The surface covered by this nanobody lay on the helices of small ribosomal subunit protein bS20, from the Terrabacteria group. It combined a hydrophobic patch of leucine, alanine and valine with lysines, aspartates and other polar side chains, including a histidine.

Target sequence: MANIKSQIKRNLTNEKRHQANVSFKSSYKTAVKAVEKAVEAKDKDLALAKLSFAHKKLDKGQAKGIFHKNFVARNKSALARLVNSL

Starting nanobody: QVQLQESGGGLVQAGGSLRLSCAASGFTFSDDDMGWYRQAPGKEREFVAWIIYNGSTFYADSVKGRFTISRDNAKNTVYLQMNSLKPEDTAVYYCARLEPSEYGSTTYWGQGTQVTVSS

Predicted starting complex, target first:
């Protein structure tokens, strides 16, 4: 059985990981907004650059265990469709 | 030093095909986005095709279904297969590399290769 000190250390580590995950998810949402703004501005070159950055965030989030592979695949497809509308 | 060298341009009759190549050096090829732009005389340089680091592709409406972009990371080369060519495809075709950042992007250009489609 884990002792009290071991359980406390695990809980603090889990909270630190949770806060890092929330911050990473927020950075992804910001990247999505950058794609949307570039598309709204009809700027194909900027939209392509921001799309690539958002796709890299999705891959990184998947590698970190923050995003499930299905979430990543759906979001990559949706962002690509948005940029292709230009 | 980032270097982009296009090849494969030439004269072709309408309905014909050409394959453009862009050999790239001086950067990590597999992590970057690359593509093709073209410029006809007296016109602005326009987007043709794009491939990002993960293999996703994007095309101008005027070339969809006729042009295919691909990359070979082992050869550090990006290709543009151009089928069903039309006279309006006549232009200088430029290979481009986009160096993305959160604050903007830097585009590196090759010297261009001429494609002329005769009717």
């Amino acid at each position: 059985m884990a002792n009290i000190k071991s359980q406390i250390k695990r809980n603090l580590t889990n909270e630190k990981r949770h806060q890092a995950n929330v911050s990473f998810k927020s950075s992804y949402k910001t990247a999505v907004k950058a794609v949307e703004k570039a598309v709204e501005a009809k700027d194909k070159d900027l939209a392509l650059a921001k799309l690539s950055f958002a796709h890299k965030k999705l891959d990184k989030g998947q590698a970190k265990g923050i995003f499930h592979k299905n979430f990543v695949a759906r979001n990559k497809s949706a962002l690509a469709r948005l940029v292709n509308s230009l | 030093q980032v270097q982009l060298q296009e090849s494969g341009g030439g004269l072709v009759q309408a309905g014909g095909s050409l394959r453009l190549s862009c050999a790239a050096s001086g950067f990590t090829f597999s992590d970057d986005d690359m593509g093709w732009y073209r410029q006809a005389p007296g016109k602005e340089r326009e987007f043709v095709a794009w491939i990002i680091y993960n293999g996703s592709t994007f095309y101008a409406d005027s070339v969809k279904g006729r042009f295919t972009i691909s990359r070979d990371n082992a050869k550090n080369t990006v290709y543009l297969q151009m089928n069903s060519l039309k006279p309006e495809d006549t232009a200088v075709y430029y290979c481009a590399r986009l160096e993305p950042s959160e604050y903007g992007s830097t585009t590196y250009w090759g010297q261009g290769t001429q494609v002329t489609v005769s009717s």

Every structure and every effect on binding described here was computed, not measured. Each step made one or more swaps in the template, meaning the best design up to that point. Residues are numbered sequentially along each chain, not by an antibody scheme, and swaps always refer to the binder.

## Step 1: Y53E

Y53, in the binder's CDR2, rested against target H55 and K56, hydrogen-bonding to their backbones and to target D59. On this prediction, Y53E would make binding far weaker. No reliable pose emerged. Glutamate probably sacrificed the ring's packing while bringing a negative charge toward D59.

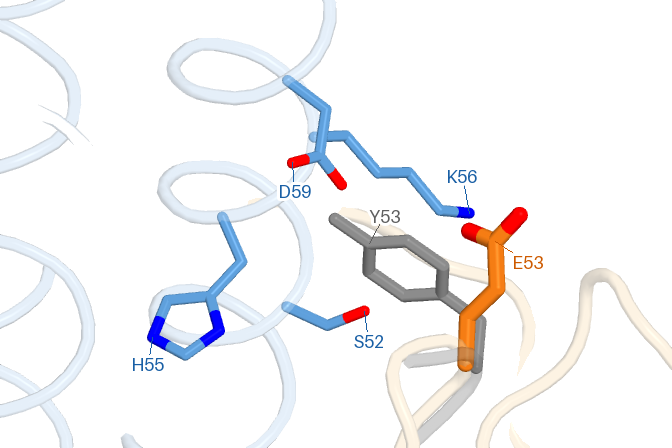
Y53E laid onto the template's pose, with the old side chain gray, the new one orange, and target S52, H55, K56 and D59 blue. Dashes in these pictures mark polar contacts in a single prediction; a bond that most other predictions lack is treated as absent in the text.

## Step 2: Y53L

Here leucine replaced the same tyrosine beside target H55 and K56. Predicted binding was diminished, and the pose was uncertain. Hydrophobicity alone apparently could not stand in for an aromatic ring with a hydrogen-bonding hydroxyl.

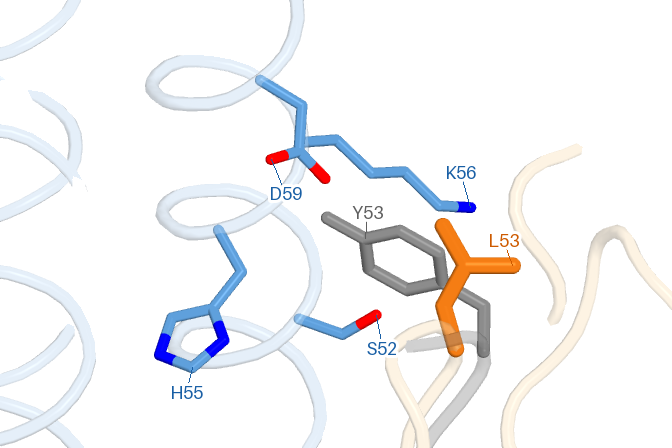
Y53L laid onto the template's pose beside target H55, K56 and D59.

## Step 3: N54D

N54, next along CDR2, hydrogen-bonded to target H55. Modelled binding by the N54D variant far surpassed that of the template, and it became the new template.

Aspartate, nearly identical in shape, kept the hydrogen bond and added a salt bridge to target K76. That pairing likely outweighed both the nearby negative charge of target D59 and the loss of binder E102's packing against target F53.

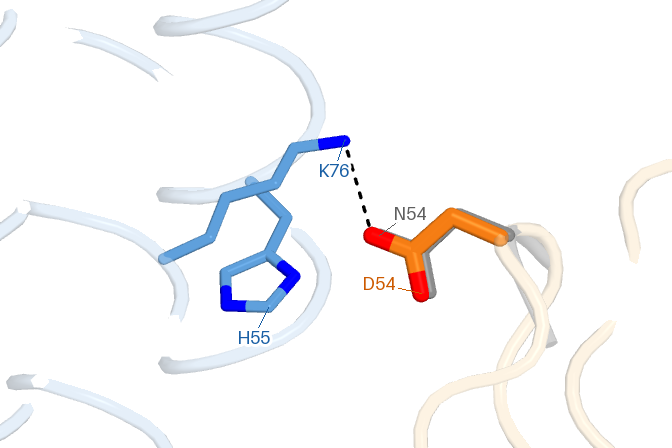
N54D with target H55 and K76.

## Step 4: F58R

F58 in CDR2 lay across target L48, L51, A80, V83 and N84. In the model, the F58R variant seemed to bind far less strongly than the template. It could not be placed with confidence, plausibly because this largely nonpolar patch offered little compensation for burying a charge.

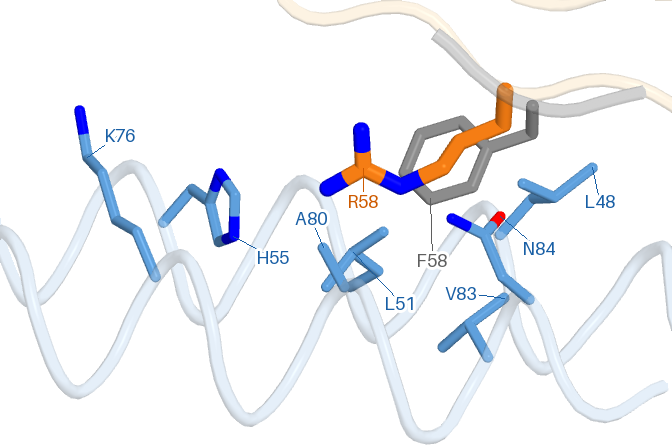
F58R with target L48, L51, A80, V83 and N84.

## Step 5: I52E+Y53D+P100D

Binder I52 sat against target S52 and H55, Y53 engaged target H55, K56 and D59, and P100 in CDR3 grazed target K56. The three swaps together were predicted to make binding far weaker. No dependable pose remained. Lost packing and acids crowded near binder D54 were possible causes, but this step could not apportion the blame.

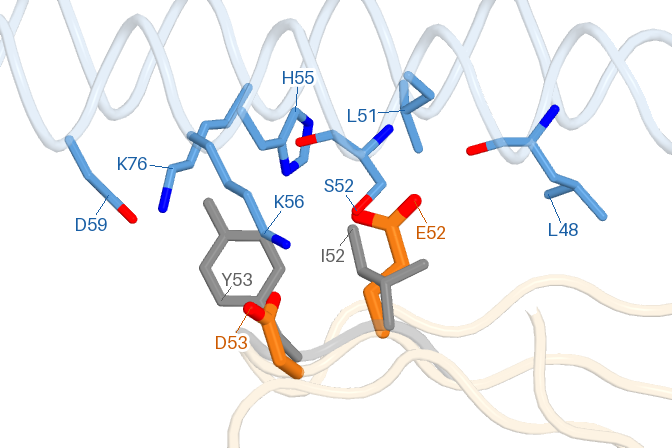
Y53D and I52E laid onto the template's pose near target S52, H55, K56 and D59.

## Step 6: I52Q+D54E+F58L

This step altered I52 beside target S52 and H55, the D54 salt bridge to target K76, and F58 on the hydrophobic patch. Computed binding was greatly diminished, leaving the pose unresolved. Retaining charge at 54 and hydrophobicity at 58 did not suffice in this combination, perhaps because shape mattered too.

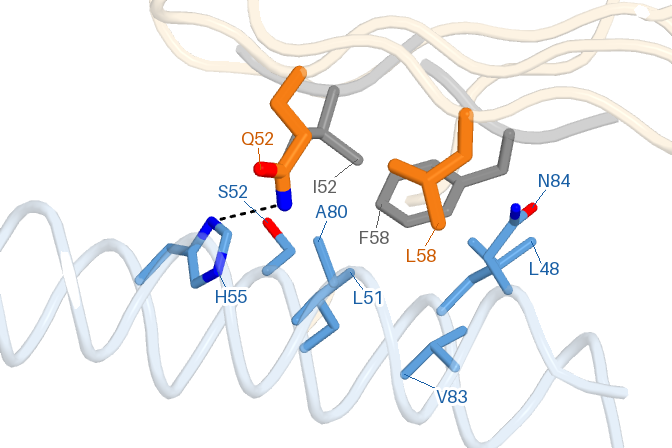
F58L and I52Q with target L48, L51, S52, H55 and V83.

## Step 7: D31K+D54S+F58V

D31 in CDR1 only brushed target K56, whereas D54 bonded to target H55 and K76 and F58 covered the hydrophobic patch. Predicted binding by the triple variant trailed far behind that of the template.

Binder K31 found no lasting partner, S54 scarcely reached H55 and K76, and V58 lost target L51 and A80. Together these losses probably outweighed new backbone hydrogen bonds from binder T57 and Y59 to target N84, and new packing of I52 against target L51.

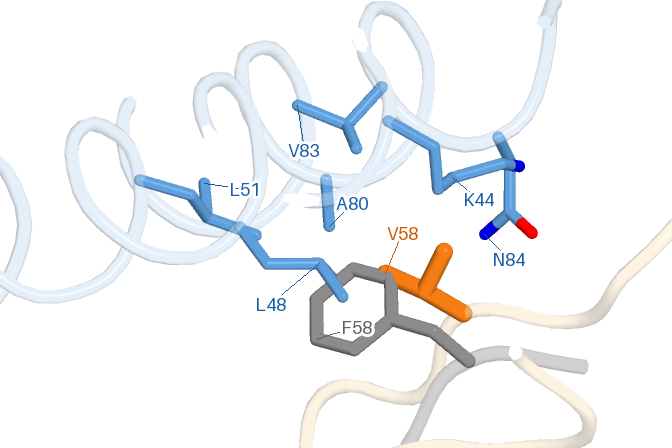
F58V with target L48, L51, A80, V83 and N84.

## Step 8: P100D

Binder P100, in marginal contact with target K56, was now swapped alone. On this prediction, P100D would make binding far weaker. No trustworthy pose was found. So faint a contact did not explain the drop, although proline's rigidity may have helped shape CDR3.

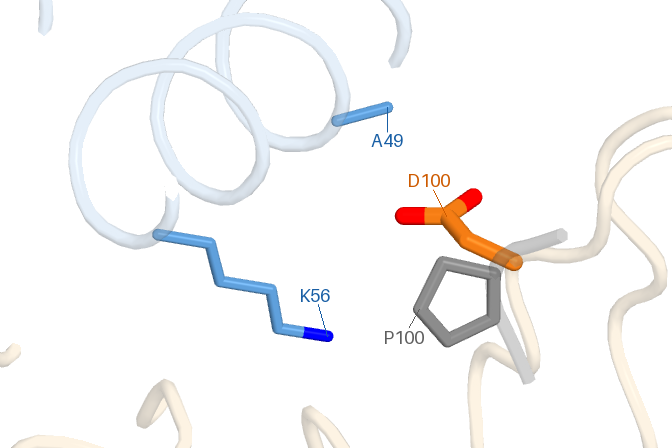
P100D laid onto the template's pose near target A49 and K56.

## Step 9: S56T

Here threonine replaced CDR2's S56, which skimmed target H55. Predicted binding was enhanced, and S56T joined N54D in the template. Binder T56 lightly touched target A80 as well as H55. Its extra methyl group may have filled a little space or steadied the loop, though the contacts changed too little to tell.

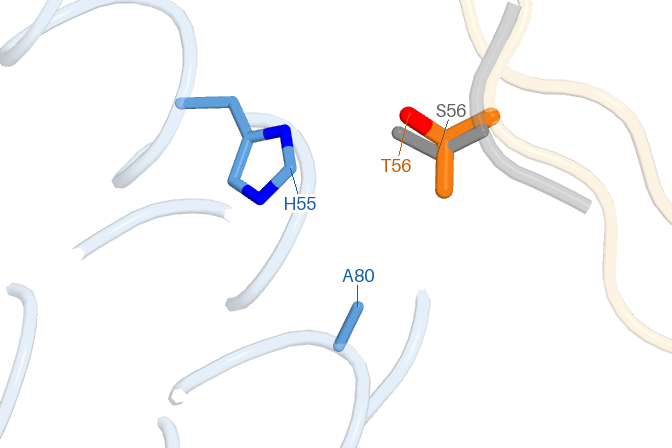
S56T with target H55 and A80.

## Step 10: D54Y

Binder D54 held target H55 by a hydrogen bond and K76 by a salt bridge. Computed binding by the D54Y variant trailed that of the template.

Tyrosine kept the hydrogen bond and packed against both residues, but gave up the salt bridge. Binder Y53 traded its bonds to the target backbone for one to K76, I52 left target S52, and P100 gained target S52 and F53. The new contacts apparently repaid only part of the loss.

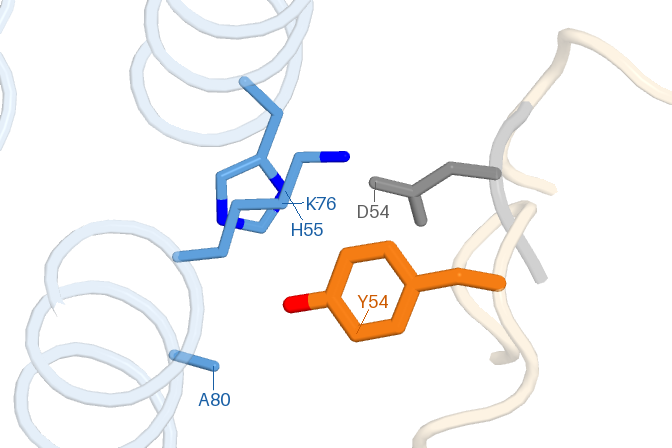
D54Y with target H55, K76 and A80.

## Step 11: S105F

S105 in CDR3 just reached target A49. In the model, the S105F variant seemed to bind about as strongly as the template, so it was not kept.

The ring settled against target L48 and A49, and binder W50 and I52 gained packing nearby. However, binder Y37 lost its hydrogen bond to target D45, while I52 and L98 lost their packing on target S52 and A49, respectively. Gains and losses may have cancelled.

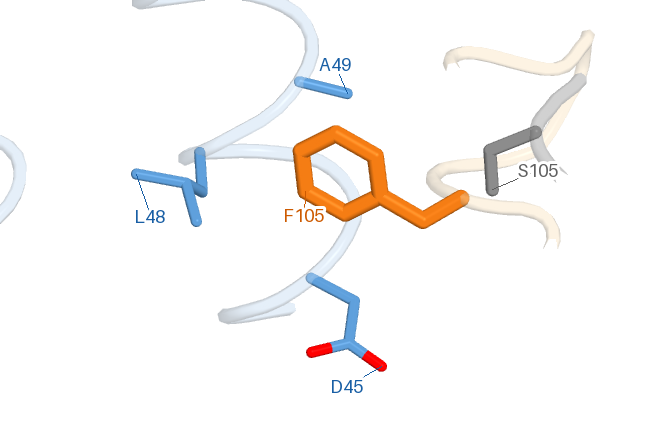
S105F with target D45, L48 and A49, the old binder laid onto the new pose.

## Step 12: Y53N

Binder Y53 still packed against target H55 and K56 and bonded to D59. Y53N was predicted to make binding far weaker, and gave no convincing pose. Asparagine can form hydrogen bonds, but presumably lacked tyrosine's reach and broad surface. Leucine's milder penalty also suggested that nonpolar bulk counted here.

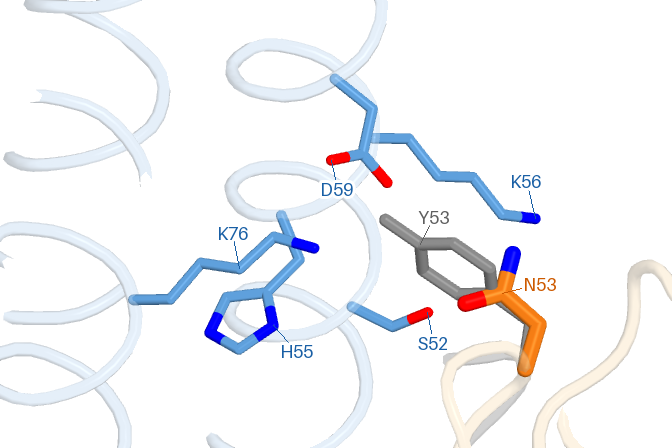
Y53N laid onto the template's pose beside target H55, K56 and D59.

## Step 13: I52M

This step put methionine in place of I52, which leaned on target S52 and H55. Modelled binding was essentially unaffected, and isoleucine stayed. Methionine retained both contacts and added target L51, suggesting room for another hydrophobic shape but little reward for extra reach.

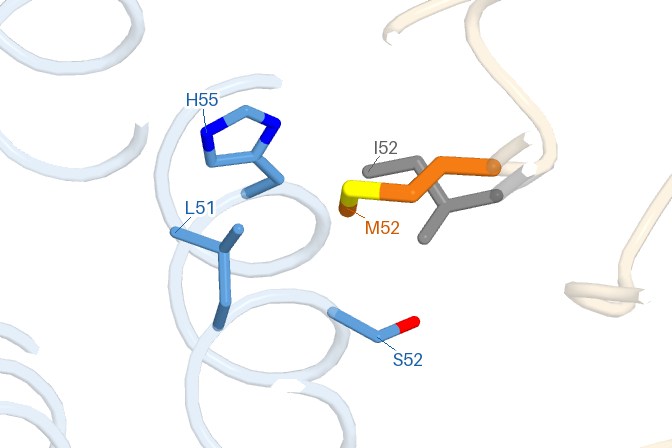
I52M with target L51, S52 and H55.

## Step 14: S101M

S101 in CDR3 made only glancing contact with target K50. Predicted binding by the S101M variant fell far short of the template's. Methionine formed no persistent target contact. The contacts left the size of the loss unexplained, though the loop may have needed a small or polar residue.

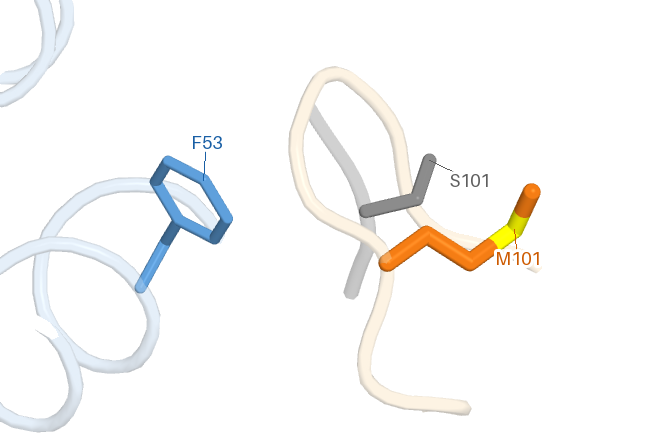
S101M with target F53.

## Step 15: E102Q

In this template, CDR3's E102 again lay against target F53. The E102Q variant seemed, by computation, to bind about as strongly as the template, and was not adopted. Glutamine had no stable target contact, implying that neither the charge nor that packing contributed much.

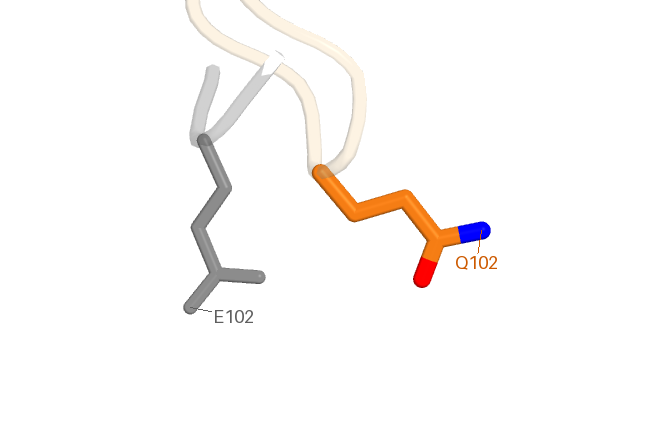
E102Q, the old binder laid onto the new pose, with no target residue near enough to draw.

## Step 16: D33Y

D33 in CDR1 hydrogen-bonded to target S52. On this prediction, D33Y would make binding far weaker. The model reached no firm pose, possibly because a bulky ring could not fit where a short polar side chain had met the helix.

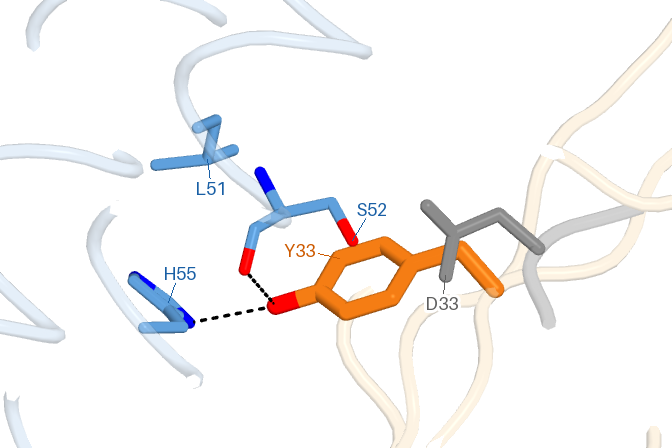
D33Y with target L51, S52 and H55.

## Step 17: F58H

Here histidine replaced binder F58 over target L48, L51, A80, V83 and N84. Expected binding was sharply diminished.

Histidine touched target K44, L48 and N84 and hydrogen-bonded to N84, but lost L51, A80 and V83, although binder I52 picked up L51. As with arginine, polarity seemed a poor exchange for hydrophobic coverage.

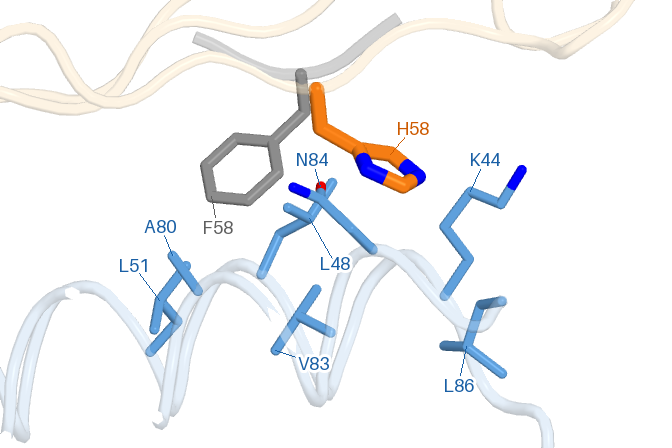
F58H with target K44, L48, L51, A80, V83 and N84.

## Step 18: D54M

Binder D54, the partner of target H55 and K76, was swapped for methionine. Predicted binding by the variant lagged far behind that of the template, with no well-defined pose. Methionine could not offer the salt bridge and is a poor hydrogen-bond partner, which may explain why it fared worse than tyrosine.

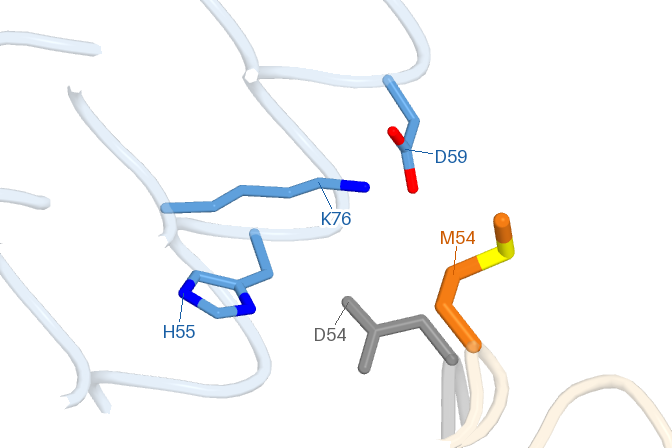
D54M with target H55, D59 and K76.

## Step 19: T57I+L98M+S105F

T57 in CDR2 had no consistent target contact, while in CDR3 L98 packed against target A49 and S105 grazed it. In the model, the triple variant seemed to bind more strongly than the template, and all three swaps were kept.

Binder I57 still lacked a target partner, M98 retained A49, and F105 spread over target D45, L46 and A49. Since S105F alone had made little difference, its companions may have helped seat the ring or contributed on their own. No single swap could be credited.

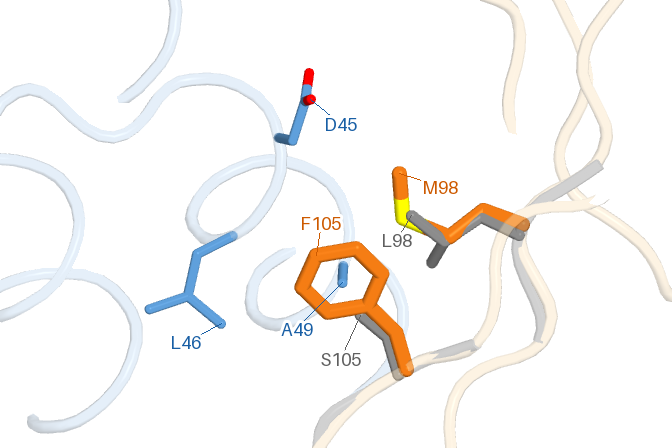
L98M and S105F with target D45, L46 and A49.

## The resulting design

The best design carried N54D+S56T+T57I+L98M+S105F. It was predicted to bind far more strongly than the start, with a confidently modelled interface.

Final sequence: QVQLQESGGGLVQAGGSLRLSCAASGFTFSDDDMGWYRQAPGKEREFVAWIIYDGTIFYADSVKGRFTISRDNAKNTVYLQMNSLKPEDTAVYYCARMEPSEYGFTTYWGQGTQVTVSS

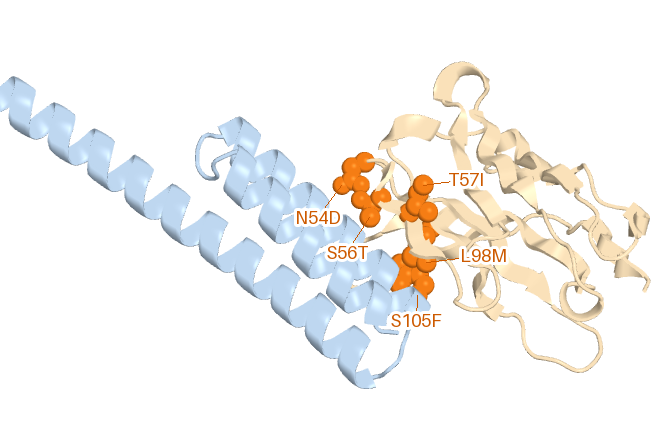
The final complex, with the target pale blue, the binder pale orange and the changed side chains as orange spheres.

The predictions favored an interface built around the binder's CDR2: tyrosine at 53 to pack and hydrogen-bond around target H55, K56 and D59, aspartate at 54 to pair with target H55 and K76, and phenylalanine at 58 to cover the hydrophobic patch. Position 52 accepted isoleucine or methionine, and 56 did better with threonine than serine. Around this core, binder D33 bonded to target S52, while binder Y37, F47 and W50 covered target K44, D45 and L48. Phenylalanine at 105 was favored only in company with I57 and M98.

The predictions disfavored charged or polar residues at 58, loss of the ring at 53, loss of the aspartate at 54 and a bulky ring at 33. They also argued for keeping binder P100 and S101, where the swaps tried were costly even though those residues hardly met the target.